User: The target is a bacterial SET domain-containing protein.

Target sequence: MIHVKYKLRESSVHGIGIFADQDIKKGDLIFTASPILDVNITQEQFDSLPETEKQEVKYWGFWIESEKVWHVDFDNIHFINHSFTANTTQDFSHPEAYLVATKDIQKGEELTQNYLEFESEEDLKRRGIELQ

Starting minibinder: VSFILSIPPSSLDGSLTIPEIEYLISETKPTAREVLAQLDRAEESGDRRARSEHLKQLHRNHYLYRHLLELRAEAARRAAAAS

The two are predicted to dock like this:
């Protein structure tokens, strides 16, 4: 669930992005994963998918090694773009994935996450993201 | 519906040249603007069916854009290796 007002807008860098539609203070809760609404896909289930569906799961979701599943978020958090200087970060004090603001965010700013919080450098290269 | 939204994602593969990829990327941008405007209007009017349809279109457009970026990165690596 995204807990802040947001808009989907054209990003100046990466297609479509998530933009704050309110001011957000450092430390505010932005997103929580839904254990009921999110999809977790085992390797066996993934292997049974048509190729186009495999590609969508790889694109929208990510592999969780500890759970041995592909995780696909239910909500529009899918549109979050990568930044090495992201204004969100995972809060590891919770069993579910929680995103909190790393700084004050003004209305109209794009929300970003550092994808290295859940993916490898090789995954970023595959997505066409240059490493810094 | 823009032609970009009718392209099956599986039809886009490593046989595309960099100019072809760049052309398709350029077509995703005006498509995104149109769909975003439609989504905003549906949200303002409370038309839930239109909102759902336009959100699906936005997902498809964004998926195609990101897939094309991956294809471009792969094509650039092949070109660098061949030189």
């Amino acid at each position: 669930m995204i807990h802040v007002k947001y808009k989907l807008r054209e990003s100046s860098v990466h297609g479509i992005g998530i933009f704050a539609d309110q001011d957000i203070k450092k430390g505010d809760l932005i997103f929580t994963a839904s254990p009921i609404l999110d999809v977790n896909i085992t390797q066996e289930q993934f292997d049974s998918l048509p190729e186009t569906e495999k590609q969508e799961v790889k694109y929208w979701g990510f592999w969780i090694e500890s759970e041995k599943v592909w995780h696909v978020d239910f909500d529009n958090i899918h549109f979050i773009n990568h930044s090495f200087t992201a204004n969100t970060t995972q809060d590891f004090s919770h069993p579910e994935a929680y995103l909190v603001a790393t700084k004050d965010i003004q209305k109209g700013e794009e929300l970003t996450q550092n994808y290295l919080e859940f993916e490898s450098e090789e995954d970023l290269k595959r997505r066409g993201i240059e490493l810094q | 519906v823009s032609f970009i939204l009718s392209i099956p994602p599986s039809s886009l593969d490593g046989s595309l040249t960099i100019p072809e990829i760049e052309y398709l990327i350029s077509e995703t941008k005006p498509t995104a603007r149109e769909v975003l405007a439609q989504l905003d209007r549906a949200e303002e009017s409370g038309d839930r069916r239109a909102r759902s349809e336009h959100l699906k279109q936005l997902h498809r457009n964004h998926y195609l854009y990101r897939h094309l970026l991956e294809l471009r990165a792969e094509a650039a690596r092949r070109a660098a290796a061949a030189s």

Reply: Every structure and binding outcome here is predicted, and none comes from a measurement.

User: Round one changes the binder's histidine 62 to glutamine and tyrosine 63 to histidine. What happens?

Reply: His62 hydrogen-bonds to the target's Ile16 backbone and touches Ile16, Trp60 and Phe79, while Tyr63 lies against target Gln55, Glu56, Tyr59 and Trp60. Computed binding goes up sharply, and both changes stay. The packing persists, with added hydrogen bonds from Gln62 to the target's His14 backbone and from His63 to its Glu56. Either bond could contribute.

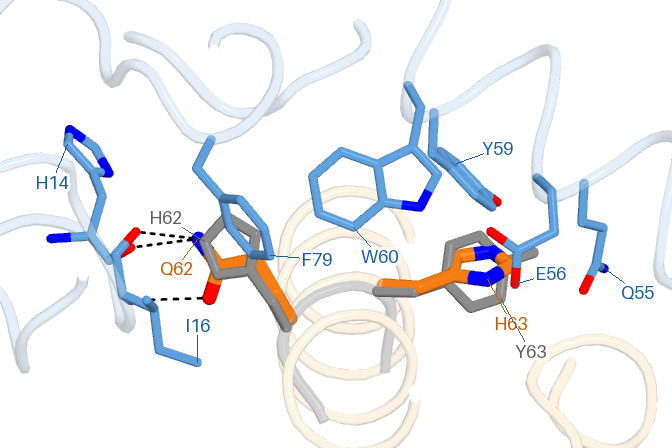
Histidine 62 to glutamine and tyrosine 63 to histidine, with old side chains gray, new ones orange, and target residues, including His14, Ile16, Glu56 and Trp60, blue. Here and below, any dashes link polar atoms that lie close in one sampled model; a bond that most other predictions lack is treated as absent in the text.

User: What about tyrosine 23 to tryptophan, leucine 58 to alanine, tyrosine 65 to phenylalanine and leucine 69 to valine?

Reply: Tyr23 has no lasting contact. On the target, Leu58 touches Leu8 and Ile16, Tyr65 covers His14 and Gly15, and Leu69 brushes Arg127 and Gly128. This ranks better and becomes the best design so far. Phe65 keeps the ring's contacts, suggesting the hydroxyl is dispensable. Ala58 and Val69 only graze the target, and Trp23 stays uninvolved. Binder Leu36 now reaches target Ile16, but no single change can be credited.

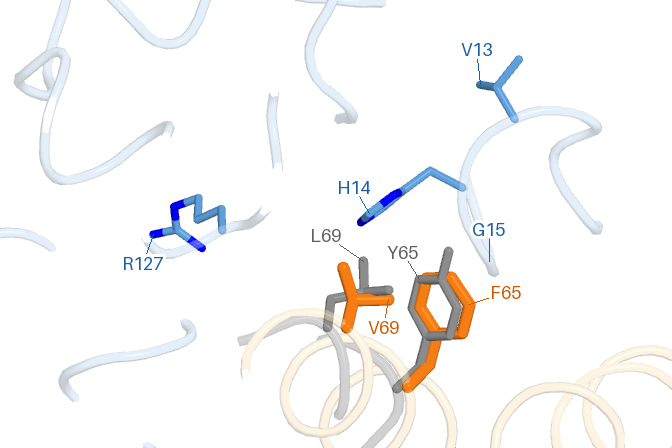
Tyrosine 65 to phenylalanine and leucine 69 to valine, near target His14, Gly15 and Arg127.

User: And leucine 36 to glutamine with phenylalanine 65 to tryptophan?

Reply: Leu36, on the first helix, rests against target Leu8, Arg9 and Ile16, and Phe65, on the second, against target His14 and Gly15. The pair ranks far worse. The binder docks differently, with Gln36 at target Phe92 and Ser93, and Trp65 at target Pro35, Pro95 and Glu96. Lost hydrophobic packing or a bulkier ring may disfavor the original site.

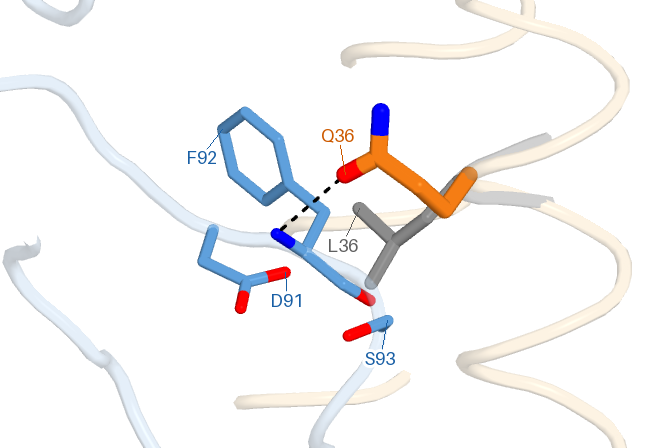
Leucine 36 to glutamine, with the binders overlaid, near target Asp91, Phe92 and Ser93.

User: How do serine 26 to glycine and glutamate 53 to arginine fare?

Reply: Neither original residue consistently meets the target. Computed binding holds about level, so neither change is kept. Binder His59 gains contact with target His78, but the replacements remain outside the interface, which probably explains the tie.

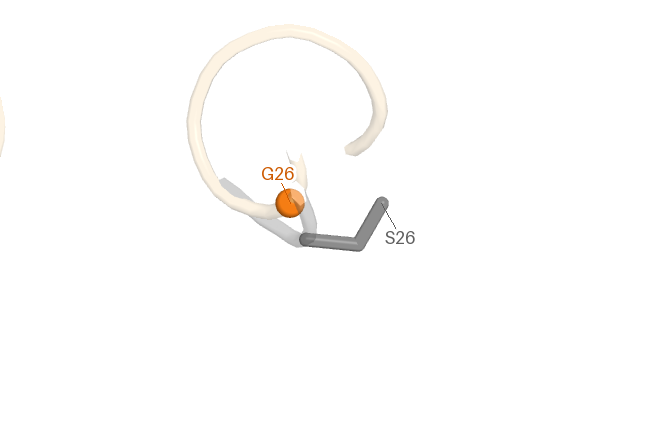
Serine 26 to glycine, with no target residue close enough to draw.

User: What if glutamate 53 to arginine comes with serine 83 to glutamine?

Reply: Ser83, at the binder's end, also lacks a steady partner. The ranking is about the same, and the pair is dropped. Again, neither new side chain engages the target.

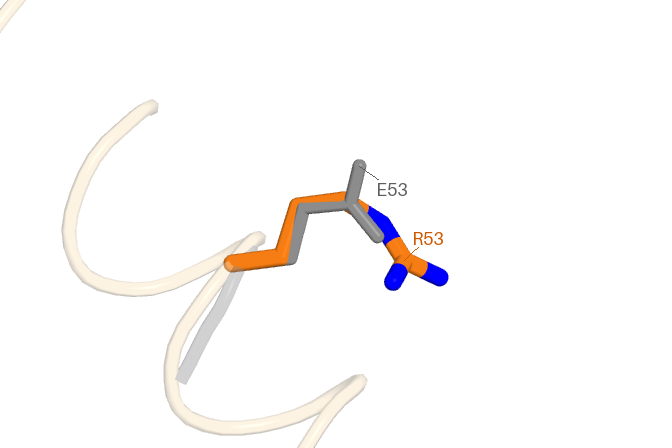
Glutamate 53 to arginine, with no target residue nearby.

User: Round six changes serine 10 to aspartate, leucine 39 to isoleucine, alanine 73 to lysine and arginine 77 to glutamine. What follows?

Reply: Arg77 hydrogen-bonds to the target's Lys125 backbone, while the others only skim the surface. The set is expected to reduce affinity. Asp10 settles against target Gln55, but Lys73 stays marginal, and Ile39 and Gln77 lose contact. Glutamine may be too short for arginine's bond, though that change isn't isolated.

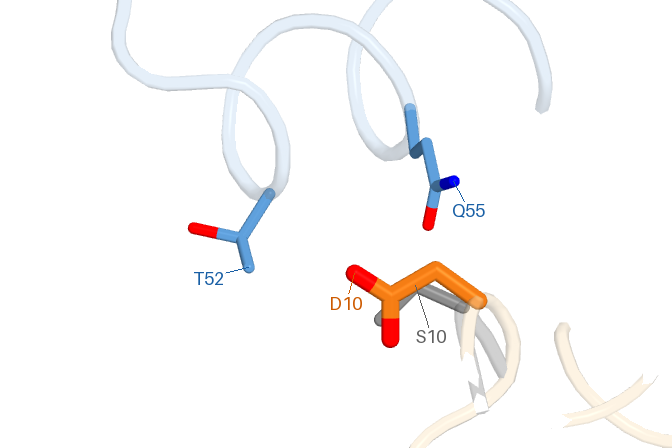
Serine 10 to aspartate, beside target Thr52 and Gln55.

User: How about phenylalanine 65 to histidine and valine 69 to aspartate?

Reply: Phe65 covers target His14 and Gly15, and Val69 grazes target His14 and Arg127. The variant is roughly equal by the score and isn't adopted. Both replacements touch His14, and Asp69 hydrogen-bonds to it, but binder His67 loses its bond to target Tyr59. Gains and losses may cancel.

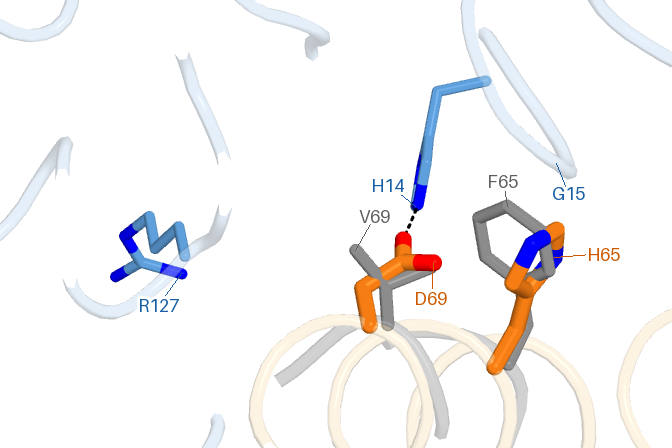
Phenylalanine 65 to histidine and valine 69 to aspartate, near target His14, Gly15 and Arg127.

User: What comes of arginine 33 to leucine, alanine 58 to valine, arginine 66 to lysine and glutamate 70 to arginine?

Reply: Arg33 and Glu70 form salt bridges with target Glu10 and Arg126, respectively. Ala58 brushes target Ile16 and Phe79, and Arg66 bonds to the target's His78 backbone. Computed binding goes down. Val58 packs more closely and Lys66 bonds to target Asn81, but both salt bridges vanish, and Arg70 puts positive charge beside Arg126. Those costs plausibly outweigh the gains.

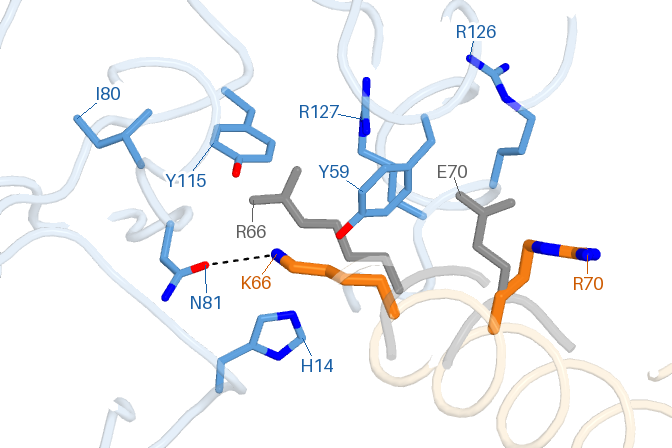
Arginine 66 to lysine and glutamate 70 to arginine, near target Tyr59, Asn81 and Arg126.

User: And arginine 66 to valine with glutamate 70 to aspartate?

Reply: Arg66 reaches the target's His78 backbone, while Glu70 touches target Tyr59 and pairs with Arg126. This ranks worse. Val66 leans on Tyr59 without the hydrogen bond, and Asp70 keeps the charge but loses the salt bridge. Reach appears to matter at one or both positions.

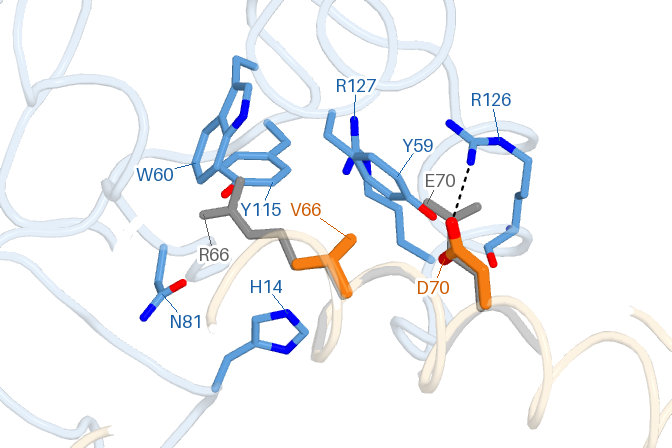
Arginine 66 to valine and glutamate 70 to aspartate, near target Tyr59, Arg126 and Arg127.

User: What do arginine 51 to glutamate and histidine 63 to methionine do?

Reply: Arg51 has no stable target partner, while His63 bonds to target Glu56 and touches Tyr59 and Trp60. The result is superior by the score and becomes the best design so far. Met63 touches the same residues without that bond, and binder Arg66 gains a bond to the target's Tyr59 backbone. Flexible, nonpolar methionine may suit those aromatic rings. Glu51 stays off the interface, though its contribution can't be excluded.

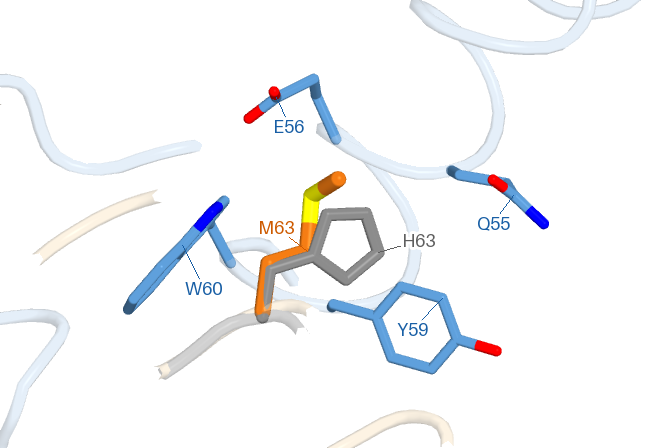
Histidine 63 to methionine, beside target Glu56, Tyr59 and Trp60.

User: How about glutamine 62 to phenylalanine and arginine 77 to lysine?

Reply: Gln62 nestles among target Gly15, Ile16, Trp60 and Phe79, bonding to the Ile16 backbone, and Arg77 bonds to the target's Lys125 backbone. Computed binding goes down steeply. Phe62 retains most of the packing, but its ring can't make the hydrogen bond. Lys77 disengages, and binder Arg66 switches to target Ile80, Asn81 and Tyr115. The lost backbone bonds are a likely cause.

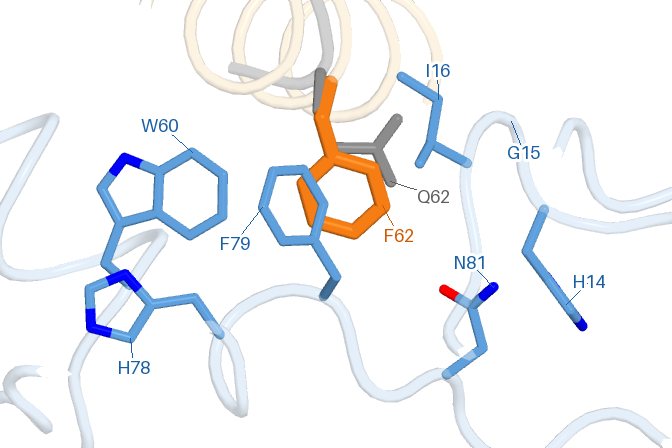
Glutamine 62 to phenylalanine, among target Gly15, Ile16, Trp60 and Phe79.

User: Round twelve changes alanine 58 to methionine and glutamate 70 to tryptophan. How does it rank?

Reply: Ala58 lightly meets target Ile16 and Phe79, and Glu70 sits against target Tyr59, Arg126 and Arg127. It ranks far worse. Met58 touches Ile16 and Trp70 touches Arg126, but the salt bridge disappears, along with binder Arg77's backbone bond. A bulky neutral ring probably suits this positive patch poorly.

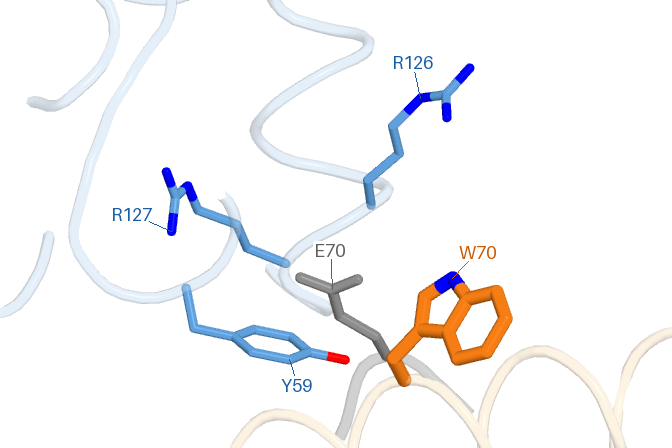
Glutamate 70 to tryptophan, beside target Tyr59, Arg126 and Arg127.

User: And leucine 36 to isoleucine with glutamate 43 to alanine?

Reply: Leu36 contacts target Leu8, Arg9 and Ile16, and Glu43 forms a salt bridge with target Lys7. Expected affinity is essentially unchanged, so neither is carried forward. Ile36 rests on target Leu8, Arg9 and Glu10, while Ala43 loses the bridge. That bridge seems dispensable, although new hydrogen bonds from binder Gln62 and Arg66 may compensate.

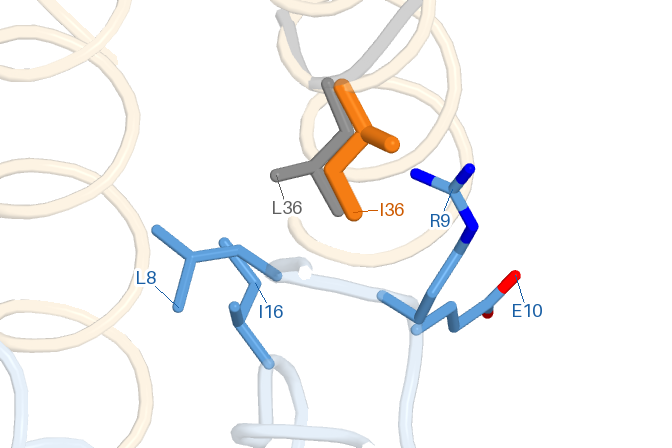
Leucine 36 to isoleucine, beside target Leu8, Arg9, Glu10 and Ile16.

User: What about leucine 36 to aspartate and glutamine 62 to isoleucine?

Reply: Both original residues touch target Ile16, with Gln62 bonding to its backbone. The variant is far inferior by the score. It can't be placed reliably, so its contacts are unknown. A charge against a hydrophobic patch and the removal of a hydrogen-bonding amide could each hurt.

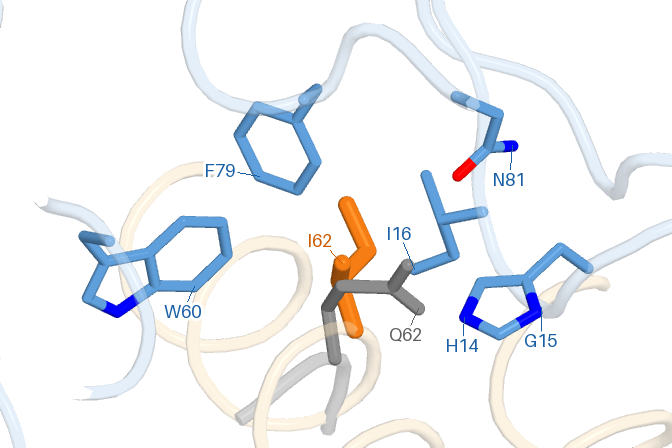
Glutamine 62 to isoleucine, overlaid on the earlier design, near target Ile16, Trp60 and Phe79.

User: How do proline 9 to tyrosine, aspartate 40 to proline, leucine 55 to alanine and glutamate 70 to arginine fare?

Reply: Pro9 grazes target Gln55, and Leu55 target Leu8, Asn76 and Phe79. Asp40 and Glu70 pair with target Arg9 and Arg126. Together the changes are expected to reduce affinity greatly. The modelled placement is too uncertain to read, but both acidic partners are gone, and proline may disrupt the first helix.

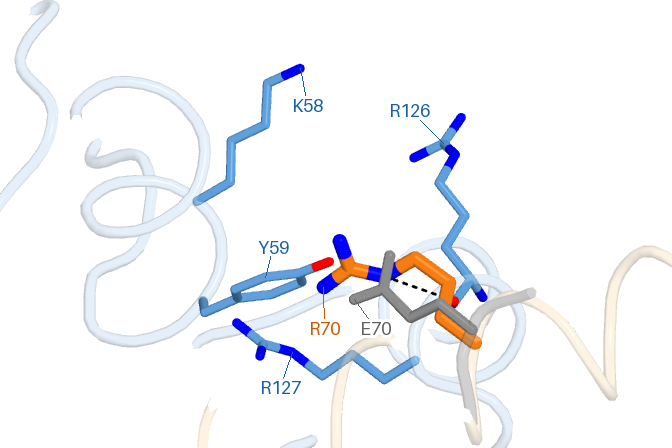
Glutamate 70 to arginine, with target Lys58, Tyr59, Arg126 and Arg127.

User: And methionine 63 to lysine with arginine 66 to histidine?

Reply: Met63 lies against target Glu56, Tyr59 and Trp60, and Arg66 bonds to the target's Tyr59 and His78 backbones. This ranks worse. Lys63 keeps the packing and adds a salt bridge to Glu56, but His66 merely brushes target His14. The new bridge apparently can't repay the lost bonds.

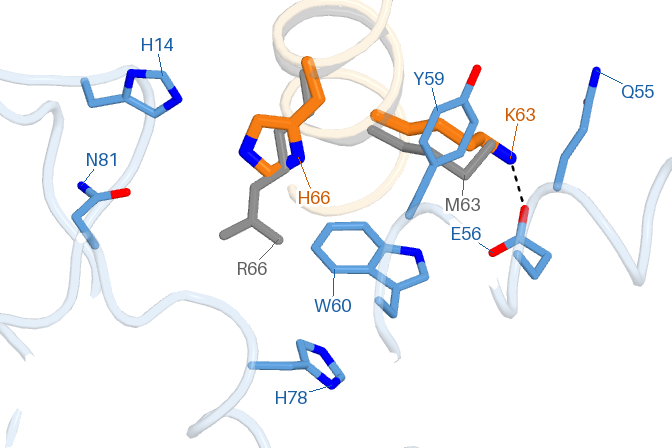
Methionine 63 to lysine and arginine 66 to histidine, near target His14, Glu56, Tyr59 and His78.

User: Which design is best overall?

Reply: The one from round ten, which builds on rounds one and two and ranks far better than the start.

Its sequence: VSFILSIPPSSLDGSLTIPEIEWLISETKPTAREVLAQLDRAEESGDRRAESEHLKQAHRNQMLFRHLVELRAEAARRAAAAS

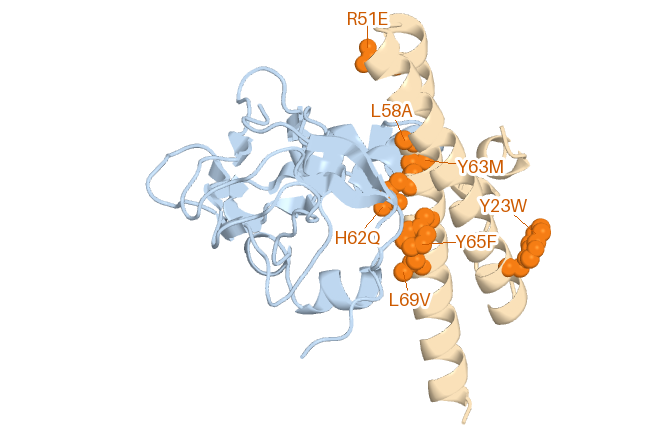
The final complex, with the target pale blue, the binder pale orange, and side chains that differ from the start as orange spheres.

User: What does this target want from a binder?

Reply: The changes come in groups, so individual roles are inferred. On the binder's second helix, the predictions favor polar side chains that reach the target's backbone: Gln62 to Ile16, Arg66 to Tyr59 and His78, and Arg77 to Lys125. They also favor nonpolar Met63 against target Tyr59 and Trp60, a modest ring at 65 beside target His14, and glutamate's length and charge at 70 for target Arg126.

On the first helix, they favor leucine or isoleucine at 36, flanked by Arg33 and Asp40 pairing with target Glu10 and Arg9. They argue against polar residues at 36, proline at 40, hydrophobic replacements at 62, shorter side chains at 66, 70 or 77, and a positive or bulky aromatic residue at 70.